# A nanobody against a Salinivibrio four helix bundle protein

The surface this nanobody covered was a helical patch on a four helix bundle protein from Salinivibrio, where exposed hydrophobic side chains lay among polar and charged ones. The structures and binding effects below were all predicted by a model, so experiments could tell a different story.

Target sequence: MRFKKLKVWQSACRLSCDIYKTMRTCNDYGFKDQITRSGLSIPSNIAEGEERESVKDQLRFLNIAKSSTAELITQIYIGIEIGYIEKTAGLSWINDAETIAASIGRLSKTKQTRINEDPADYMHPDN

Starting nanobody: QVQLQESGGGLVQAGGSLRLSCAASGNTFSKSLMGWYRQAPGKEREFVAAITTLGFTIYADSVKGRFTISRDNAKNTVYLQMNSLKPEDTAVYYCASINNGYWGQGTQVTVSS

Here is the predicted structure of the unmutated complex.
Amino acid sequence: MRFKKLKVWQSACRLSCDIYKTMRTCNDYGFKDQITRSGLSIPSNIAEGEERESVKDQLRFLNIAKSSTAELITQIYIGIEIGYIEKTAGLSWINDAETIAASIGRLSKTKQTRINEDPADYMHPDN
Amino acid sequence: QVQLQESGGGLVQAGGSLRLSCAASGNTFSKSLMGWYRQAPGKEREFVAAITTLGFTIYADSVKGRFTISRDNAKNTVYLQMNSLKPEDTAVYYCASINNGYWGQGTQVTVSS
């Protein structure tokens, strides 16, 4: 399965795991549920997109993953401000999510370029 | 490797201002979570401010409204503008690449009454 070799997928998995581990002690179950769900959605949608046959479907799932990074960044920022997330840990997660979003964008641009130039070409390996 | 070089420290009277600079060498500055920490004599190093790659900033409560962190990715430089300085701000200020674990050597800031 090709998605396991994507650095962006590996990074998104690590981020999701870190959030689950840290939020284990959070007693606000509504906040915990939403932030862990947003974190998990990122690597899940990257992986599902890579298993799609059409490049247009692949791009759709990458867009969902990217939207989930924005949702996650928002939730981390709020978590810092209300004291649920320690500032240094939360900033590290925001920085990681920003990097993941940029990598998703590069992967999407590579796939869109393939559609425009030659649909028979393979996806460009990067990220 | 990233090398971090602070400048701009010094002696200033209470109510004054200083601007710290941190020049980073290396190719990864634009992806770095950058920050400032400080350590007063006999105290543990404490967080002051941080800025993400896209410009989100977080400050310690003790410096909010007085300090501003910024970055210039073209110059690989992070700044800390320190206004309305108090004697309690006296410390060695360290620049950090927080996500990579690199630290500068520190610059002394002394605020006199």

Numbering runs sequentially along each chain, with no antibody scheme. At the start, the binder's CDR2 lay across the target's I73, Y77, I80, L91 and I94 and hydrogen bonded to its N95 and E98. CDR1 also met N95, while the framework reached the target's K87 and T88. Each mutant was built on the best design so far and compared with it. Replaced residues always belong to the binder, and the residues they touched belong to the target.

## CDR2 and the middle of the patch

The first mutant combined L33→F and T52→Q. L33, in CDR1, had packed against the target's L91, S92 and N95, while T52, in CDR2, had rested on I94 and hydrogen bonded to E98. Association was predicted to be disfavored relative to the starting design. The model could not place this mutant reliably. Both new side chains were larger, so crowding at either position was plausible.

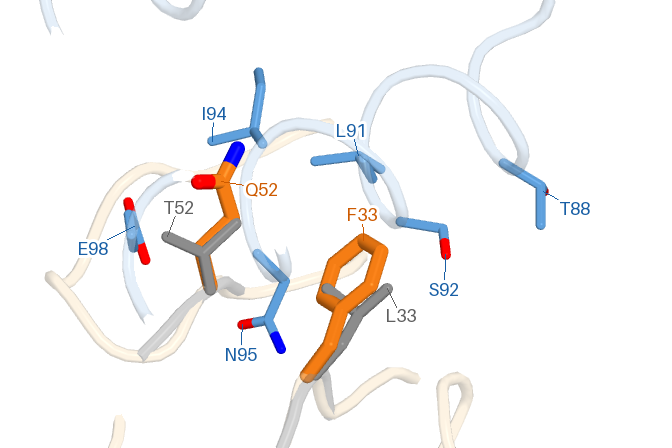
L33→F and T52→Q laid onto the earlier pose near the target's L91, N95 and E98, with old side chains gray, new ones orange and target residues blue. Here and below, any dashes link polar atoms that lie close in one sampled model; the description keeps to bonds found in a majority of the models.

T52→I changed only the threonine that touched I94 and E98. Against the starting design, it was predicted to lose on binding, and no dependable pose emerged. Isoleucine keeps threonine's branching but is larger and has no hydroxyl, so it probably left the E98 carboxylate short of a partner.

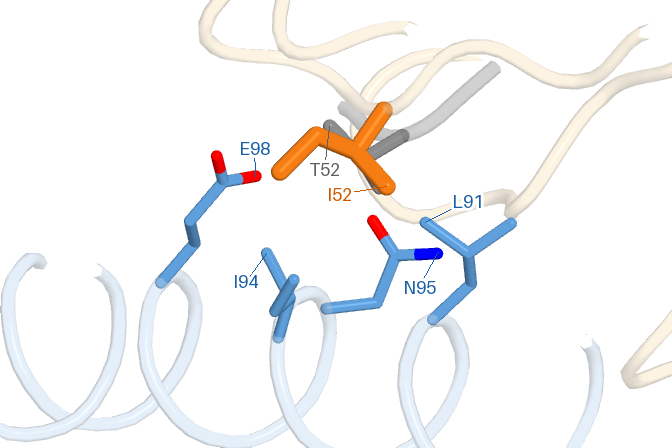
T52→I near the target's L91, I94, N95 and E98.

A50→D replaced a CDR2 alanine that only grazed the target's L91. With it, predicted binding weakened, and the binder's placement became uncertain. A carboxylate is costly to strip of water, and a neighboring leucine would have offered nothing in return.

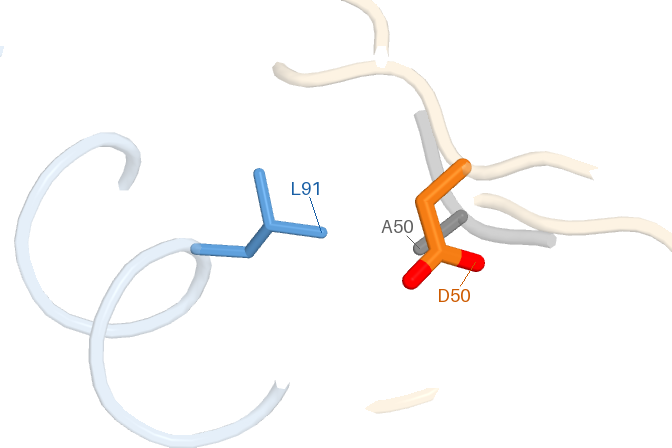
A50→D beside the target's L91.

L54→G removed a CDR2 side chain that lay against the target's E98, from a residue whose backbone also hydrogen bonded to that glutamate. The model favored this mutant's association over the starting design's, making it the best design so far. The backbone bond survived, and the binder's T53 gained packing against N95. Glycine may have let the loop settle closer, since it allows backbone angles that other residues find strained.

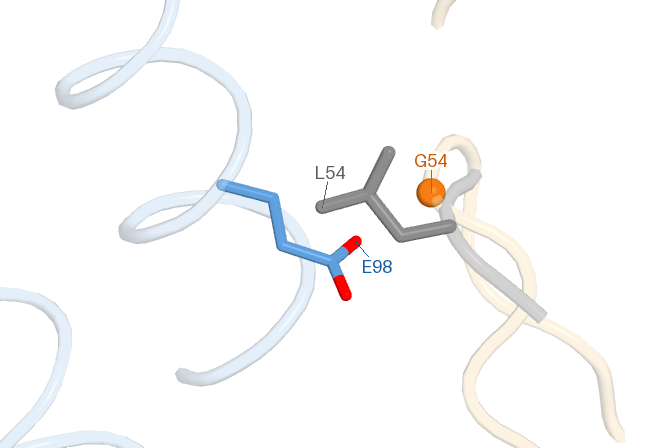
L54→G beside the target's E98.

T57→L and Y59→A came together in CDR2. T57 had no lasting target contact, and Y59 by then only brushed K87. Against the best design so far, the pair was predicted to win on binding, and both were carried forward. L57 still made no steady contact and A59 still brushed K87, so the contacts explained neither the gain nor which replacement supplied it.

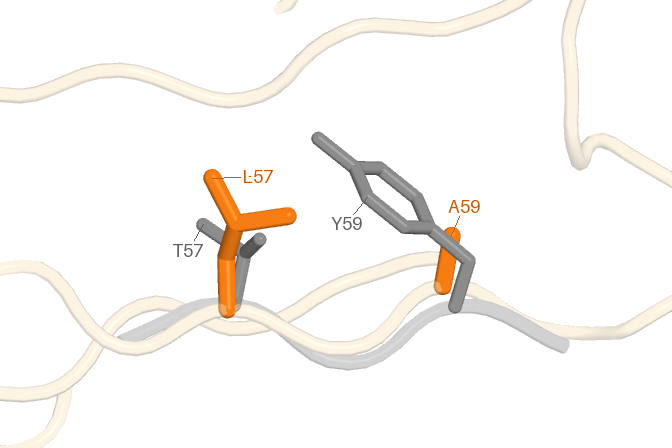
T57→L and Y59→A, with no target residue near enough to draw.

## CDR1 and the CDR2 loop around E98

S32→Y and L33→Y put adjacent aromatic rings into CDR1, where S32 had skimmed the target's N95 and L33 had packed on L91, S92 and N95. With these, computed binding weakened sharply, and the model found no convincing arrangement. The rings may have been too bulky to fit against the helix, though their effects could not be separated.

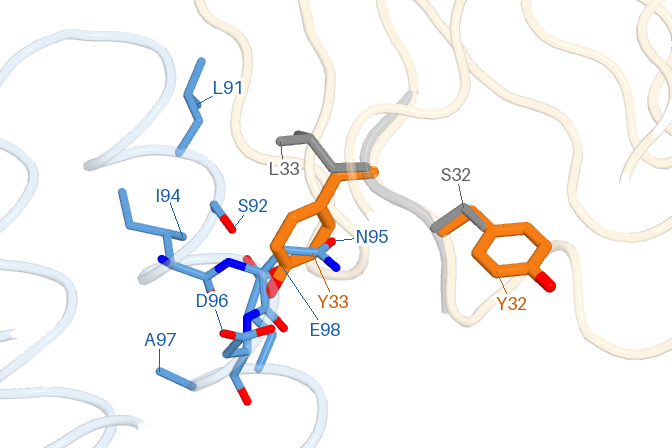
S32→Y and L33→Y laid onto the earlier pose near the target's L91, S92 and N95.

The next mutant paired G54→N with I58→R. G54 had bonded to the target's E98 through its backbone, and I58, further along CDR2, had packed on I80, K87 and L91. Predicted association was strongly disfavored relative to the best design so far, with no reliable pose. Arginine would have brought positive charge near K87 and hydrophobic side chains, but giving up the glycine could also have been responsible.

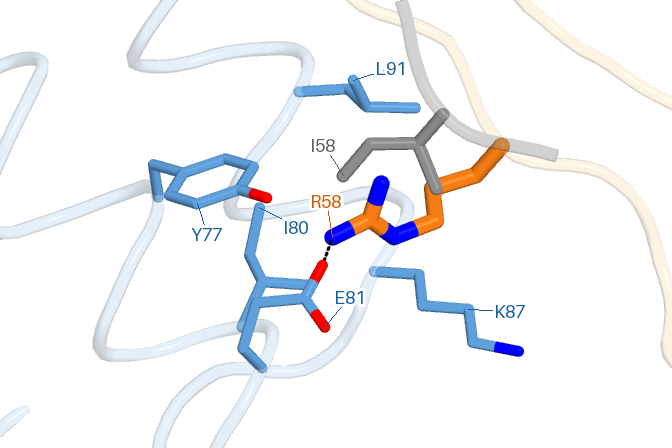
I58→R near the target's Y77, I80, K87 and L91.

L33→F returned alongside G54→L, changing the leucine on the target's L91, S92 and N95 and the glycine bonded to E98. Against the best design so far, this mutant was predicted to lose heavily, and its position on the target was unresolved. Restoring L54 reversed an earlier gain, but the starting design had docked with that leucine, which cast suspicion on F33 as well.

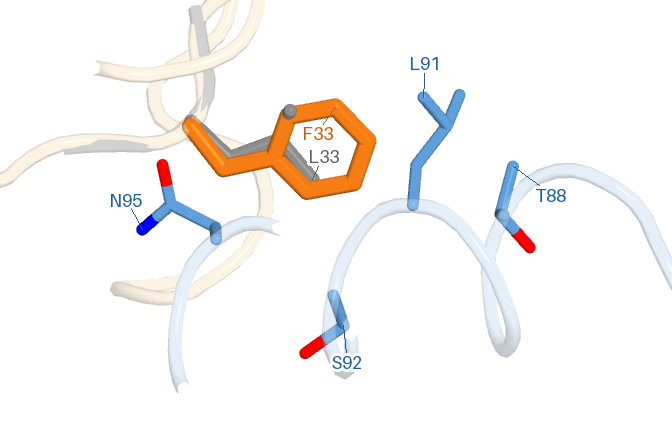
L33→F laid onto the earlier pose near the target's T88, L91, S92 and N95.

T52→S and G54→A removed a methyl group at one position and added one at the other. T52 had packed on the target's I94 and N95, and both residues had hydrogen bonded to E98. With this pair, modelled binding weakened greatly. The hydrogen bonds remained and A54 touched E98, but S52 no longer reached I94. Lost hydrophobic packing, a less accommodating loop, or both could have accounted for the drop.

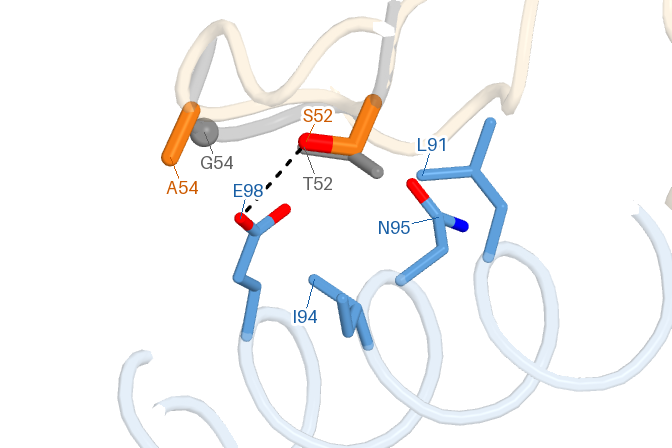
T52→S and G54→A near the target's L91, I94, N95 and E98.

G54→F and F56→M changed the glycine bonded to the target's E98 and a CDR2 ring resting on Y77 and I94. The model disfavored this mutant's association relative to the best design so far. M56 packed on I73, Y77 and I94, and the binder's T53 gained a hydrogen bond to N95. However, F54 lay against E98 without the backbone bond, a plausible cost, although the methionine's share was unknown.

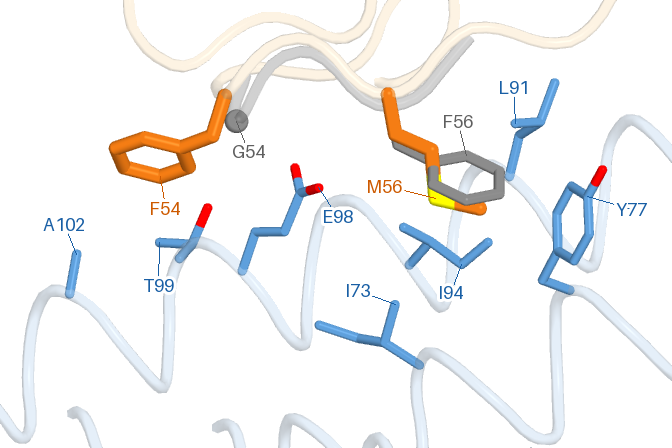
G54→F and F56→M near the target's I73, Y77, I94 and E98.

## Side chains facing L91 and E98

I58→A shortened the side chain that packed on the target's I80, K87 and L91. Against the best design so far, it was predicted to win on binding and was kept. A58 let go of I80 but still touched K87 and L91. Elsewhere, the binder's T52 gained packing on L91, T53 on E98 and F56 on I73. This suggested that isoleucine had propped the loop away from the surface, and that trimming it let other residues sit closer.

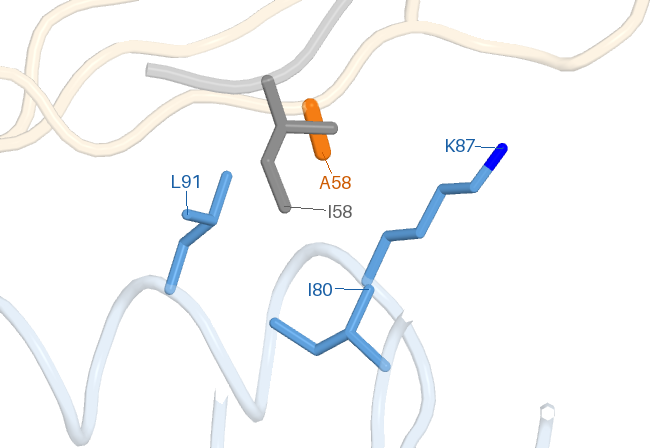
I58→A near the target's I80, K87 and L91.

L33→D altered only the leucine covering the target's L91, S92 and N95. With it, predicted binding fell steeply, and no trustworthy complex formed in the model. Aspartate branches much as leucine does, but it would have traded hydrophobic cover for a poorly solvated charge beside L91.

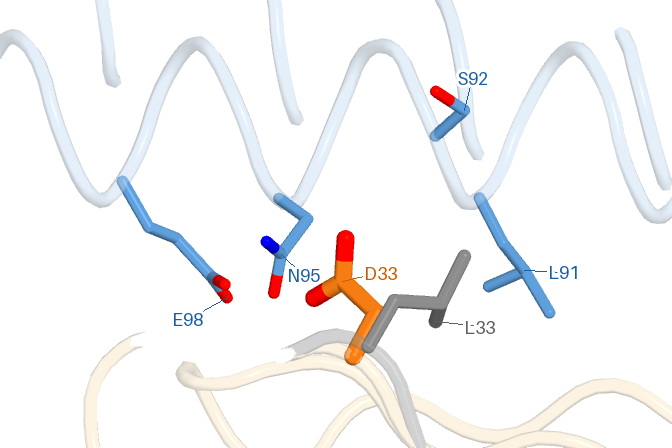
L33→D laid onto the earlier pose near the target's L91, S92, N95 and E98.

L33→H was combined with F56→A. L33 had sat on the target's L91, S92 and N95, and F56 on I73, Y77 and I94. Computed association was heavily disfavored relative to the best design so far, and the pose was left in doubt. Histidine was more polar and alanine much smaller than what they replaced, so either could have undone hydrophobic packing.

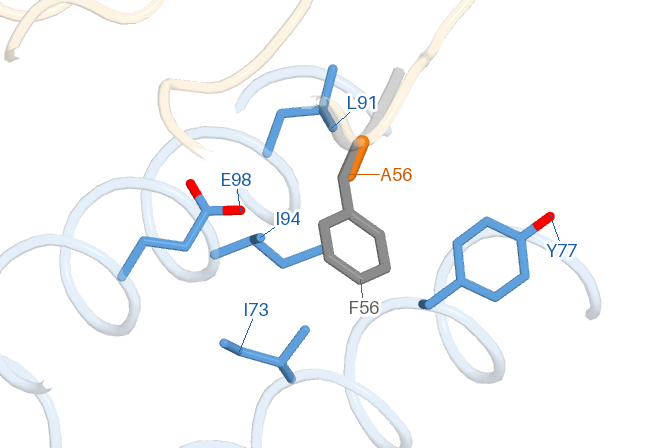
F56→A laid onto the earlier pose near the target's I73, Y77 and I94.

G54→D gave a side chain to the glycine whose backbone bonded to the target's E98. Against the best design so far, it was predicted to lose by a wide margin. The backbone bond persisted, but D54 pressed its negative charge close to E98, and the binder's T53 lost its packing there. Repulsion probably added to a more general cost of replacing this glycine.

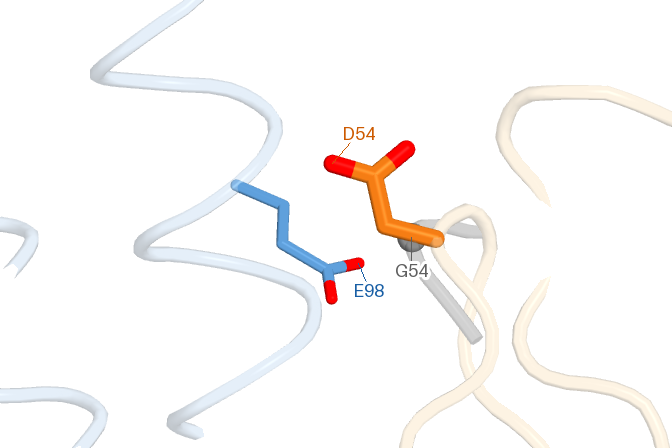
G54→D beside the target's E98.

G54→K and A58→G changed the same E98-bonded glycine and the alanine touching the target's K87 and L91. With them, modelled binding weakened greatly. K54 kept the backbone bond and lay against E98 without forming a salt bridge, while the binder's T53 lost its packing on E98. G58 hardly reached L91. Opposite charge did not rescue this mutant, though losing the alanine's methyl group may also have mattered.

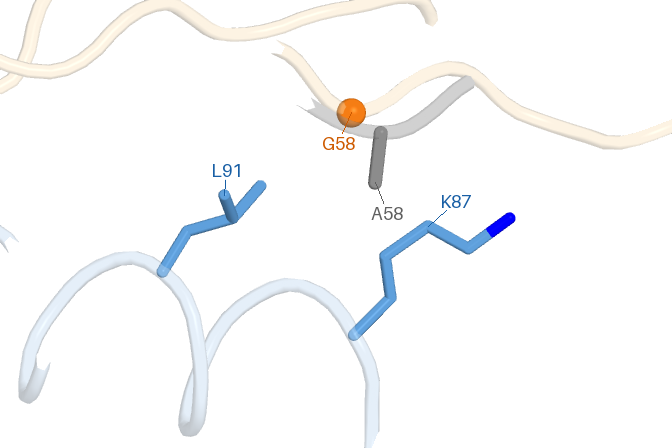
A58→G near the target's K87 and L91.

## The outer loops and the N95 region

T28→I in CDR1 and N100→R in CDR3 replaced binder residues that had no persistent target contact. Association was predicted to be favored over the best design so far, and both were carried forward. Neither new side chain made steady contact. The binder's K31 gained packing on T99, while T53 gained a hydrogen bond to N95 and a backbone bond to E98 but lost its packing on E98. The effect seemed indirect and could not be assigned to either replacement.

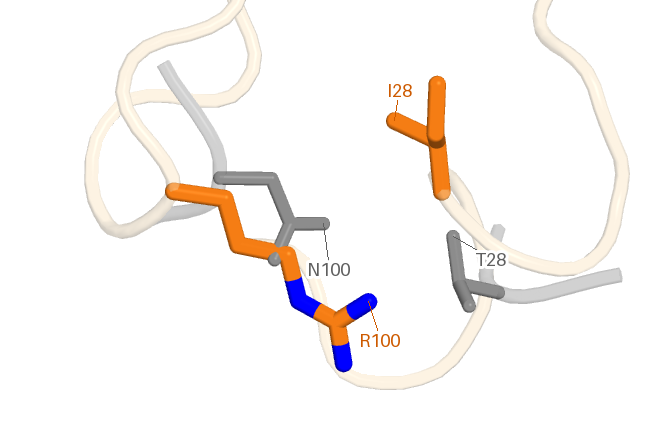
T28→I and N100→R, with no target residue close enough to show.

L33→M and G54→N changed the leucine on the target's L91, S92 and N95 and the glycine bonded to E98. Against the best design so far, the pair was predicted to lose badly, and the model settled on no clear pose. Methionine preserved hydrophobic character, so its different shape, the lost glycine, or both may have been the problem.

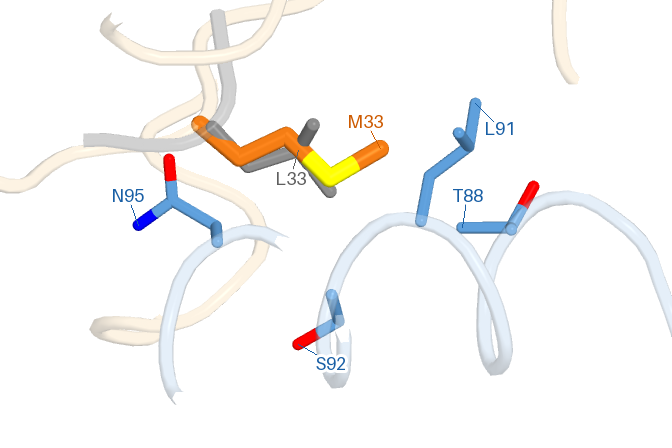
L33→M near the target's T88, L91, S92 and N95.

T53→I replaced a CDR2 threonine that hydrogen bonded to the target's N95 and made backbone bonds to N95 and E98. With it, predicted binding held about steady, and the threonine stayed. I53 kept only the backbone bond to N95 but packed on N95, E98 and T99. The added packing apparently offset the lost polar contacts.

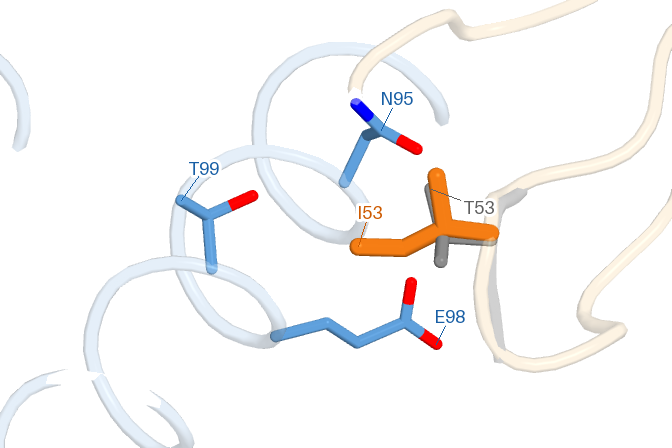
T53→I near the target's N95, E98 and T99.

## The interface as a whole

The best design overall carried T28→I, L54→G, T57→L, I58→A, Y59→A and N100→R. It was predicted to bind far better than the start, and its interface was modelled with confidence.

Final nanobody: QVQLQESGGGLVQAGGSLRLSCAASGNIFSKSLMGWYRQAPGKEREFVAAITTGGFLAAADSVKGRFTISRDNAKNTVYLQMNSLKPEDTAVYYCASINRGYWGQGTQVTVSS

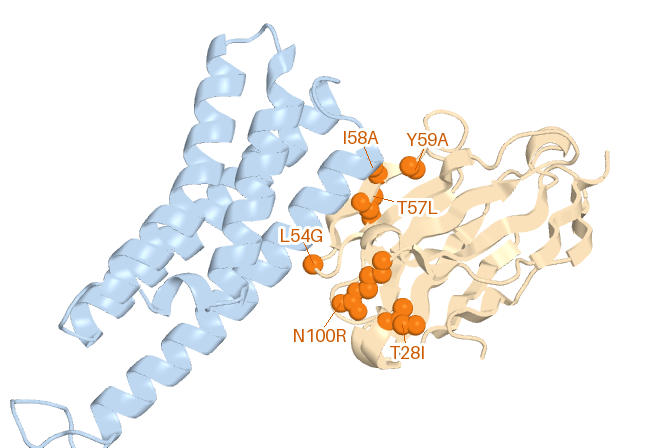
The final complex, with the target pale blue, the binder pale orange and side chains that differ from the start as orange spheres.

The predictions favored a close-fitting CDR2 that combined hydrophobic cover with hydrogen bonds to the target's N95 and E98. Binder T52 did both, packing on L91, I94 and N95 while bonding to E98. Glycine was preferred at binder position 54, where the backbone met E98, and position 53 accepted threonine or isoleucine. Alanine was favored over isoleucine at 58, near the target's K87, which also took a backbone bond from binder A59 and a salt bridge from D61.

The main hydrophobic cover came from binder L33 over the target's L91 and from F56 over I73, Y77 and I94. Every mutant that changed either fared worse in the model, although only L33→D was tested alone. The predictions argued against aspartate at binder positions 33, 50 and 54, against isoleucine at 52, and, less cleanly, against any side chain at 54. Against this target, they favored a snug fit over added bulk.